The surface that this nanobody covered on its target, 3-hydroxyacyl-CoA dehydrogenase from Sulfobacillus, consisted mainly of two helical stretches and the proline-rich loop between them. The helices carried many charged and polar side chains.

Target sequence: MAQEWEGELLTRFQLATFLEAVRLYDEGIANAEDIDIAMRAGAGLPMGPFAWADETGLDVILEQLQQLTRAGNPNFAPPESLTDKVARGQLGNKSKRGYLRH

Starting nanobody (VHH) sequence: EVQLVESGGGLVQPGGSLRLSCAASRFTEDPSKLYWVRQAPGKGLEWVSEIILRVNTIKYPDSVKGRFTISRDNAKNTLYLQMNSLRPEDTAVYYCAAVVRSSVGGGTGYSAYRGQGTLVTVSS

Backbone model:
Amino acid sequence: MAQEWEGELLTRFQLATFLEAVRLYDEGIANAEDIDIAMRAGAGLPMGPFAWADETGLDVILEQLQQLTRAGNPNFAPPESLTDKVARGQLGNKSKRGYLRH
Amino acid sequence: EVQLVESGGGLVQPGGSLRLSCAASRFTEDPSKLYWVRQAPGKGLEWVSEIILRVNTIKYPDSVKGRFTISRDNAKNTLYLQMNSLRPEDTAVYYCAAVVRSSVGGGTGYSAYRGQGTLVTVSS
Repeated sequence: MAQEWEGELLTRFQLATFLEAVRLYDEGIANAEDIDIAMRAGAGLPMGPFAWADETGLDVILEQLQQLTRAGNPNFAPPESLTDKVARGQLGNKSKRGYLRH
Repeated sequence: EVQLVESGGGLVQPGGSLRLSCAASRFTEDPSKLYWVRQAPGKGLEWVSEIILRVNTIKYPDSVKGRFTISRDNAKNTLYLQMNSLRPEDTAVYYCAAVVRSSVGGGTGYSAYRGQGTLVTVSS
């Protein structure tokens, strides 16, 4: 059985990976689909960070980042593109719009 | 922490007009962008207007361009949406939304806020 701290660890790794992908996206280096492909190939991830984010829900991720920031973890400060998409109602798979095309 | 309260919704006939208001109860940080979005019954959220505040740029999707006008009154801390030539397809709950830059605590980030909405019904 997974321990409670193991679930928190996985969540924080997923958030950190997503945030690095968003930095590349916001810098205009590549589109979200290409970043996901490169991250799967280069880092051996079973799912790309943008695919993971769109499946999870961008609103859920924003709340998680806000909670971590309020708890004193500034490395998890929510990025502008995420907050913009949430404000626009682009929440990922459940809204058929997110970082990836749906 | 920001609270947004929409008002001005109601029942209106096709071809009519309505003006929505969005009062911000408090800002502790500068807003970056202001929006109107809507949700028709059984549908997802649809963006219908945006102000990008640093460059004072206003954008609309083709579905409302020419009929809807976003504006703001900084002195009253209020955002408006003037809706003209209303159609039954415009029936929805309308929300105002803000993206706010925050530098509170140990980091800098962005937060999104959305009000509880005001219902607009366009029907004969």

All structures and outcomes described here were predicted by computer, and none was measured. Residues are numbered sequentially along each chain, without an antibody numbering scheme, and CDR1, CDR2 and CDR3 are the binder's variable loops. Each round made one or two replacements in the parent, the best design up to that point, and compared the variant with it.

## Round 1: K33T/S111G

The K33T/S111G variant was dropped, as it was predicted to bind worse than the starting design. It removed a positive charge from CDR1 and a small polar side chain from CDR3. Neither design could be placed reliably on the target, so contacts could not explain the difference.

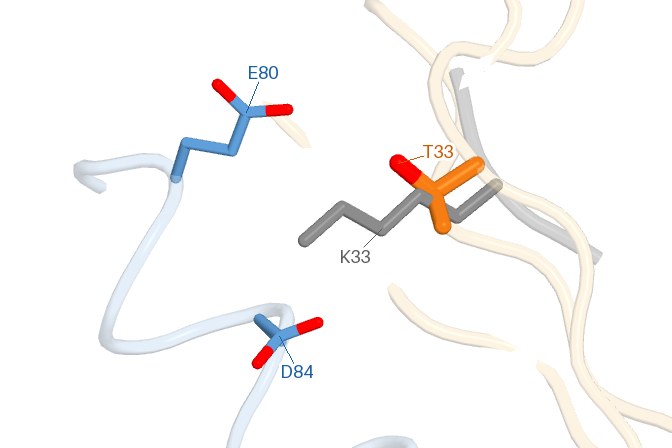
K33T with target E80 and D84, showing the old side chain in gray, the new one in orange and the target's residues in blue. These views use one predicted model apiece and draw its polar contacts as dashes; the text counts only contacts that most of the models share.

## Round 2: A97M/V99R

For A97M/V99R, the predicted change in binding was a decrease. Two compact hydrophobic residues at the base of CDR3 became longer, and one acquired a charge. The binder's placement was again uncertain before and after, leaving the cause open. The starting design remained the parent.

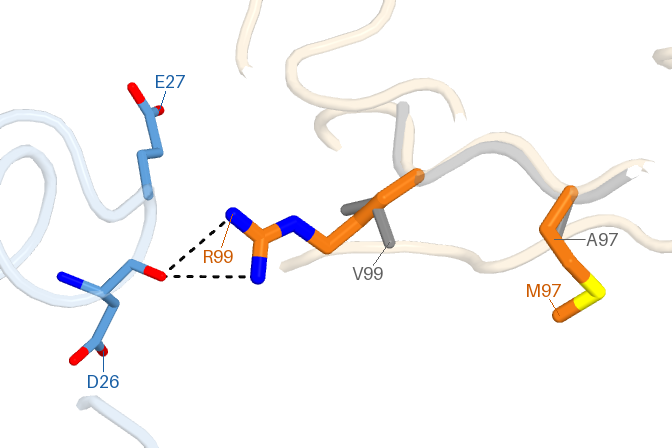
A97M and V99R with target D26 and E27, the old binder laid onto the new pose.

## Round 3: S102I

S102I was likely a large improvement in predicted binding, and it was carried forward. With this CDR3 replacement the binder took up a defined position, although I102 itself made no consistent contact with the target. The branched, hydrophobic side chain may have helped organize the loop, but that is an inference.

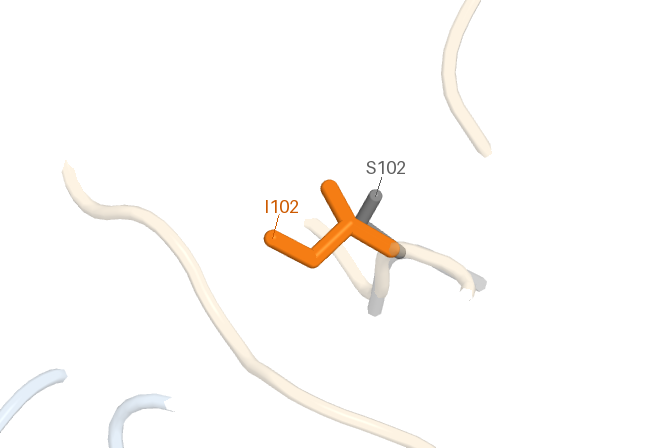
S102I, with no target residue close enough to be drawn.

## Round 4: S32P/G107R

Computationally, the binder carrying S32P/G107R bound better than the parent and took its place. In CDR1, P32 gave up the serine's glancing contact with target E80. In CDR3, where glycine had made no lasting contact, R107 rested on target P74 and hydrogen-bonded to N75, despite lying near the positive charge of target R23.

Elsewhere, binder K33 gained a salt bridge to target E80, and binder E50 no longer sat close to the similarly charged target D84. Neither replacement could be credited alone.

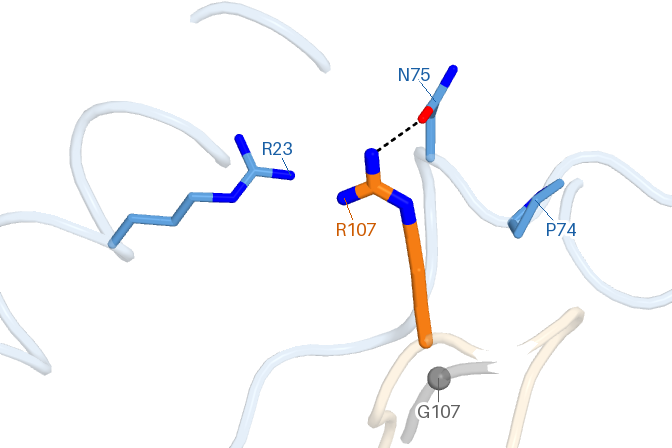
G107R with target R23, P74 and N75.

## Round 5: K33L/V55I

Predicted binding strength for K33L/V55I was far lower than for the parent, which was kept. Binder K33 had formed salt bridges with target E80 and D84, whereas V55 in CDR2 had no regular partner. The variant could not be positioned with confidence. Losing the charge opposite two acidic residues was the more plausible cause, though K33L was not tested alone.

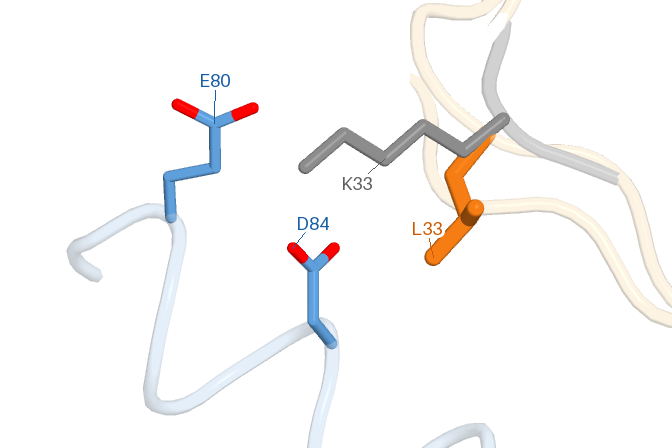
K33L with target E80 and D84, the variant laid onto the parent's pose.

## Round 6: P32S/S111F

The P32S/S111F variant was a keeper, predicted to bind the target better. The restored S32 hydrogen-bonded to target E80. In CDR3, S111 had only grazed target Q66 and T83, whereas F111 packed against Q66, T69, R70 and P78. An aromatic ring suits such a site because proline and the carbon portions of polar side chains offer nonpolar surface.

Binder Y110 and A112 also gained backbone hydrogen bonds to target T83 and Q66, respectively, while binder V104 left target A77. Both replacements went forward.

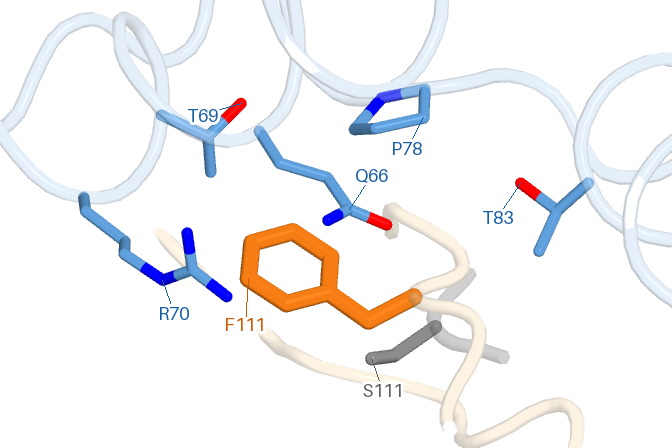
S111F with target Q66, T69, R70, P78 and T83.

## Round 7: L34M

For L34M, essentially no change in binding was predicted. Neither leucine nor the more flexible methionine engaged the target from this CDR1 position. Binder Y110 lost its packing against target P79 at no evident cost, and the parent was retained.

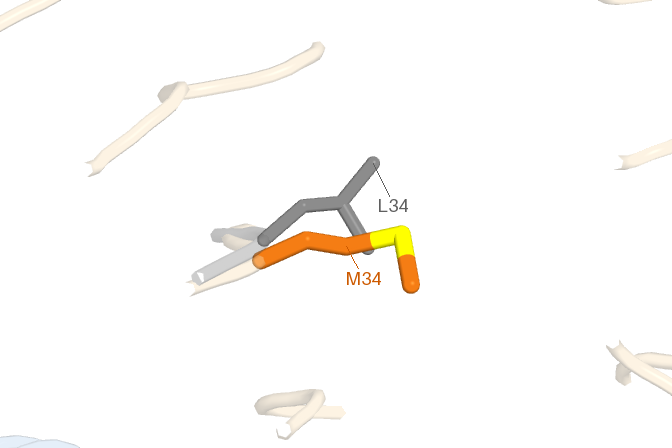
L34M, with no target residue near enough to show.

## Round 8: V99N/F111Q

V99N/F111Q was likely a large setback for predicted binding and was not kept. Binder N99 preserved the valine's packing against target T83 and added a hydrogen bond to it. Q111, however, only brushed target Q66 and T83, and binder Y110 lost its backbone bond to T83. Removing the ring probably mattered, although making position 99 polar may also have hurt.

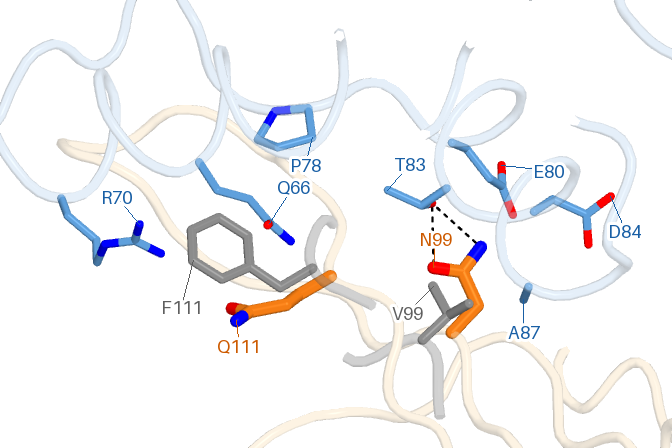
V99N and F111Q with target Q66, R70, P78, E80, T83, D84 and A87.

## Round 9: F111L

In the computed comparison, the binder carrying F111L bound less well than the parent, so F111 stayed. Leucine still reached target Q66 and P78 but no longer covered T69 and R70. Binder V37 also lost contact with target R88. This single replacement suggested that hydrophobicity alone was insufficient and that the breadth of the ring counted.

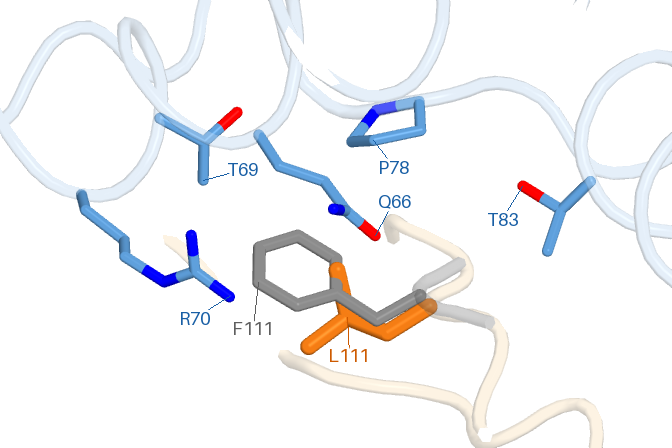
F111L with target Q66, T69, R70, P78 and T83.

## Round 10: I52N

Modelled binding strength for I52N seemed level with that of the parent, which stayed in place. Neither residue made sustained contact with the target from CDR2. The salt bridge from binder K33 to target E80 disappeared, as did the packing of binder Y110 on target P79, suggesting that neither was essential.

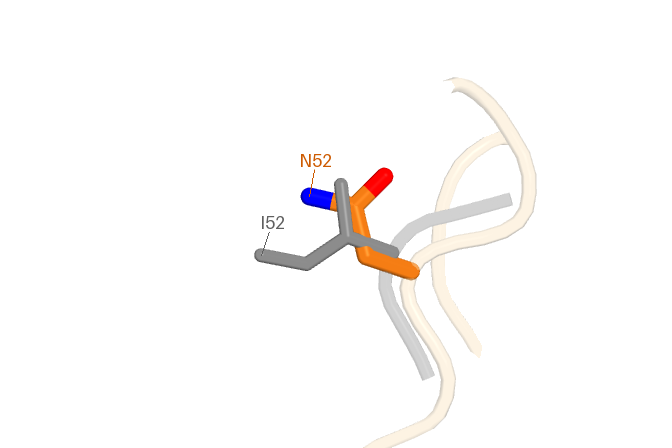
I52N, with no target residue within drawing distance.

## Round 11: G109Y/F111E

The G109Y/F111E variant was dropped, with far worse predicted binding. Binder G109 had lightly touched target A77 and P78, and the variant had no reliable placement. Tyrosine may have crowded the target's loop or restricted CDR3, while glutamate put a charge where the ring had packed. This round could not separate those effects.

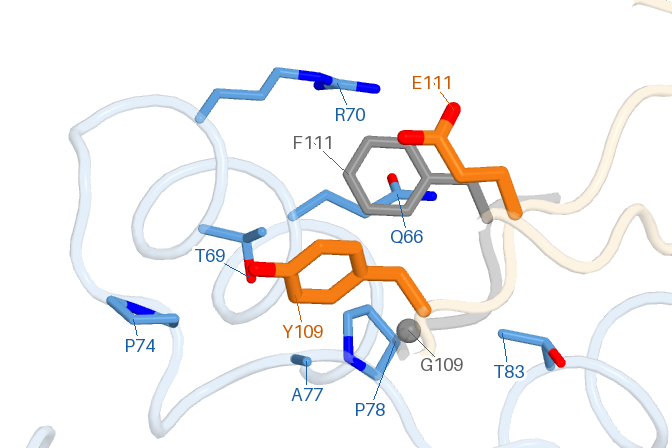
G109Y and F111E with target Q66, T69, R70, P74, A77, P78 and T83.

## Round 12: Y35I/F111I

For Y35I/F111I, predicted binding decreased, and the parent stood. In CDR1, Y35 had lain against target A87 and R88, but I35 only skimmed D84 and A87. Binder I111 kept just Q66 of the ring's target partners. Binder S32 and K33 also lost their bonds to target E80, and binder A112 its bond to target Q66. Both isoleucines seemed too short to stand in for the aromatic residues, though their shares of the loss were unknown.

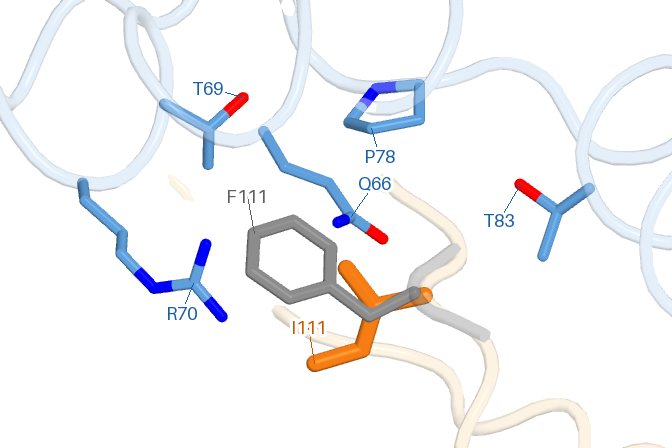
F111I with target Q66, T69, R70, P78 and T83.

## Round 13: Y35P

Y35P was likely a large setback, according to the prediction, and was discarded. Proline lost the tyrosine's packing against target A87 and R88, the binder shifted on the target, and binder S32 lost its hydrogen bond to target E80. Proline also constrains the backbone and lacks an amide hydrogen, so local distortion may have compounded the missing ring.

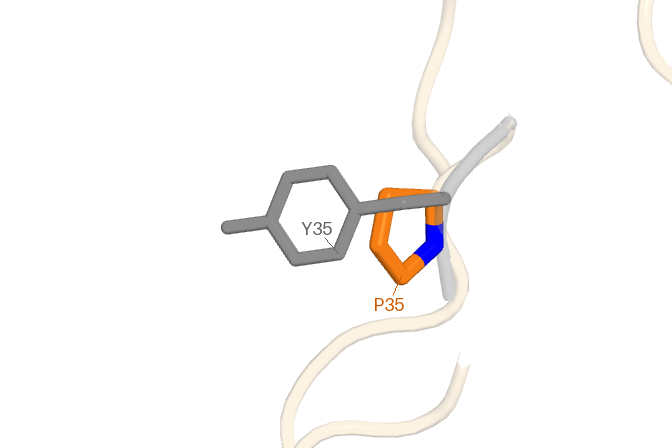
Y35P, with the old binder laid onto the new pose and no target residue close enough to be drawn.

## Round 14: Y110T/F111W

Computationally, the binder carrying Y110T/F111W bound far less well than the parent and was set aside. Binder Y110 had packed against target P79, E80 and T83. T110 lost the P79 packing but kept the backbone pairing with P78 and added hydrogen bonds to the target's backbone. W111 touched the same residues as phenylalanine, while binder A112 lost its bond to target Q66.

These contacts did not readily explain so large a loss. The missing tyrosine ring, the bulkier tryptophan or both could have been responsible.

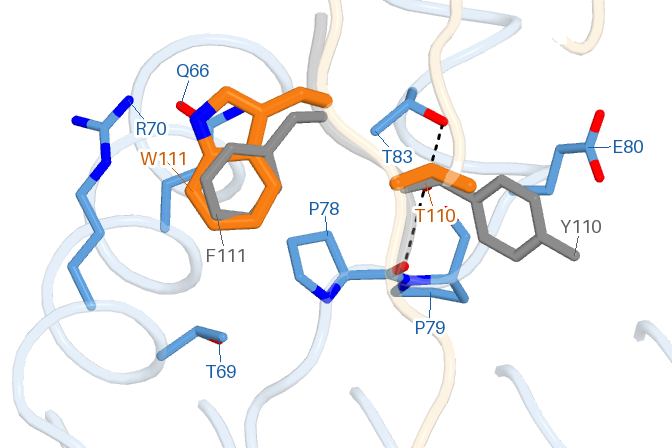
Y110T and F111W with target Q66, T69, R70, P78, P79, E80 and T83.

## Round 15: V99E/V104F

Expected binding strength for V99E/V104F was far lower than for the parent, so both valines stayed. Binder V99 had rested on target T83, and binder V104 on target T69 and P74. The variant had no dependable pose. Glutamate may have been repelled by target E80 and D84, or phenylalanine may have been too large for the valine's site.

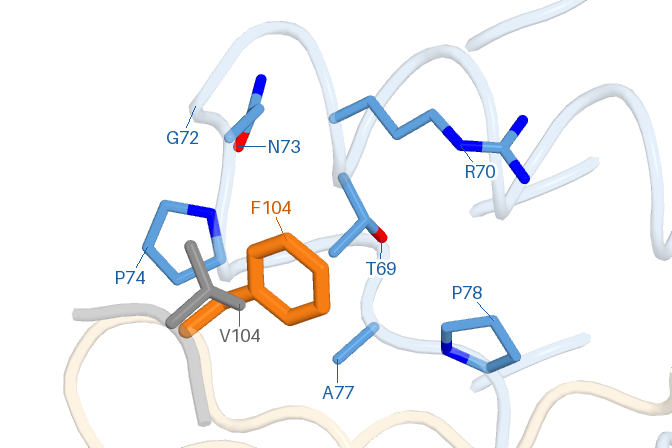
V104F with target T69, P74 and neighbouring residues, the variant laid onto the parent's pose.

## Round 16: F111E

The F111E variant was dropped, being predicted to bind far worse. Glutamate lost all the ring's packing and made only marginal contact with target T83. It formed no salt bridge with target R70, and binder A112 lost its bond to target Q66. The site apparently favored nonpolar packing over a complementary charge, and this replacement alone could have accounted for round 11.

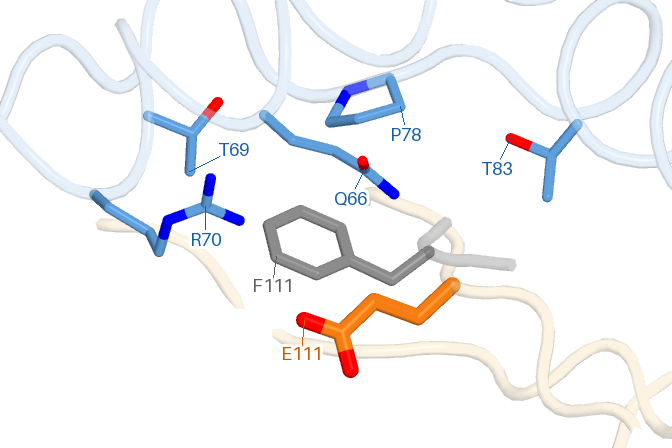
F111E with target Q66, T69, R70, P78 and T83.

## Round 17: A112G

For A112G, predicted binding was about unchanged, and the parent was kept. The hydrogen bond to target Q66 came from the backbone and survived removal of the methyl group. Binder K33 lost its bridge to target E80, binder V37 left target R88, and binder E50 approached target D84. Since these changes were tolerated here, they were weak explanations for outcomes in other rounds.

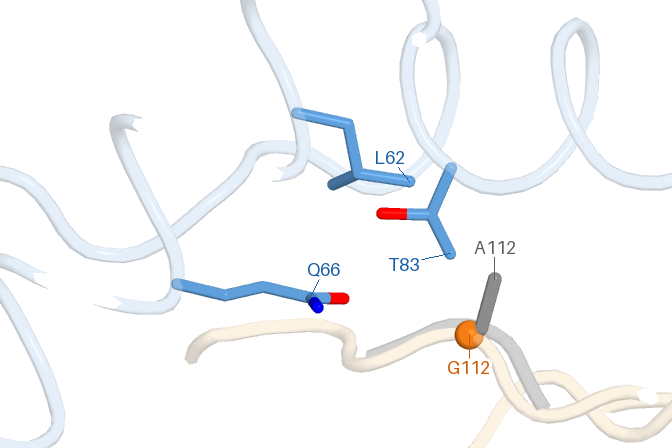
A112G with target L62, Q66 and T83.

## Round 18: V99Q/G109D

V99Q/G109D was likely a large setback in modelled binding and was not adopted. In the parent, V99 packed against target T83 and G109 just reached target A77 and P78, but the variant could not be placed reliably. A longer polar residue at 99 or a charged one at 109 may have fitted poorly, though neither was tested alone.

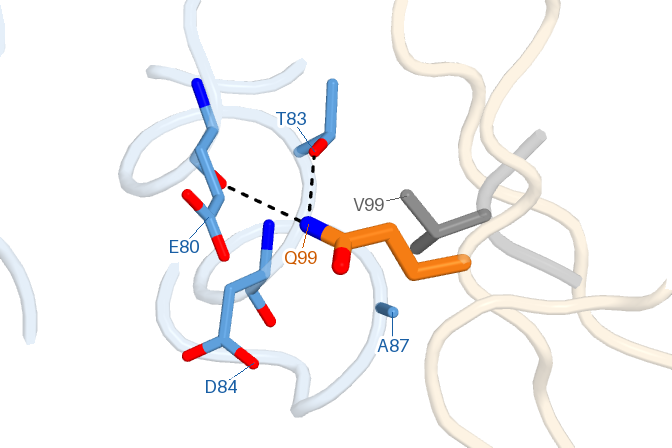
V99Q with target E80, T83, D84 and A87.

## The final design and what the target favored

The best design came from round 6 and was predicted to bind far better than the start, with a confidently modelled interface. It carried S102I/G107R/S111F, position 32 having returned to serine.

Final sequence: EVQLVESGGGLVQPGGSLRLSCAASRFTEDPSKLYWVRQAPGKGLEWVSEIILRVNTIKYPDSVKGRFTISRDNAKNTLYLQMNSLRPEDTAVYYCAAVVRISVGGRTGYFAYRGQGTLVTVSS

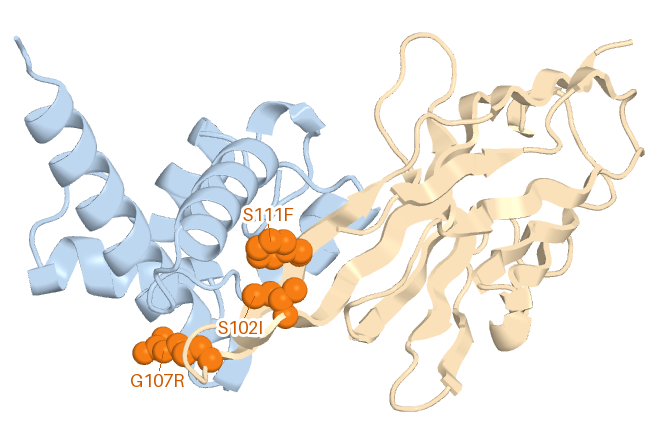
The whole final complex, with the target in pale blue, the binder in pale orange and the side chains that differ from the start as orange spheres.

The predictions favored a CDR3 that laid aromatic rings against the target's helices and loop. The clearest preference was for phenylalanine at binder position 111, against target Q66, T69, R70 and P78. Beside it, Y110 supplied packing and backbone hydrogen bonds, and position 112 accepted alanine or glycine. Isoleucine was strongly preferred to serine at 102, apparently for indirect reasons. Support for Y110, for compact residues at 99, 104 and 109, and for R107 against target P74 came only from paired replacements.

In CDR1, the predictions favored tyrosine at 35 against target A87 and R88 and, less certainly, a positive charge at 33 facing target E80 and D84. The binder's framework completed the interface, with E1 on target R70, V37 and W47 on target R88, and L45 on target G89, but these positions were never varied. Binder positions 34 and 52 tolerated the replacements tried.

The predictions argued most directly against proline at 35 and against glutamate or, less severely, leucine at 111. Paired replacements also counselled against polar or charged residues at 99, added bulk at 104 or 109, and trading aromatic packing for extra hydrogen bonds.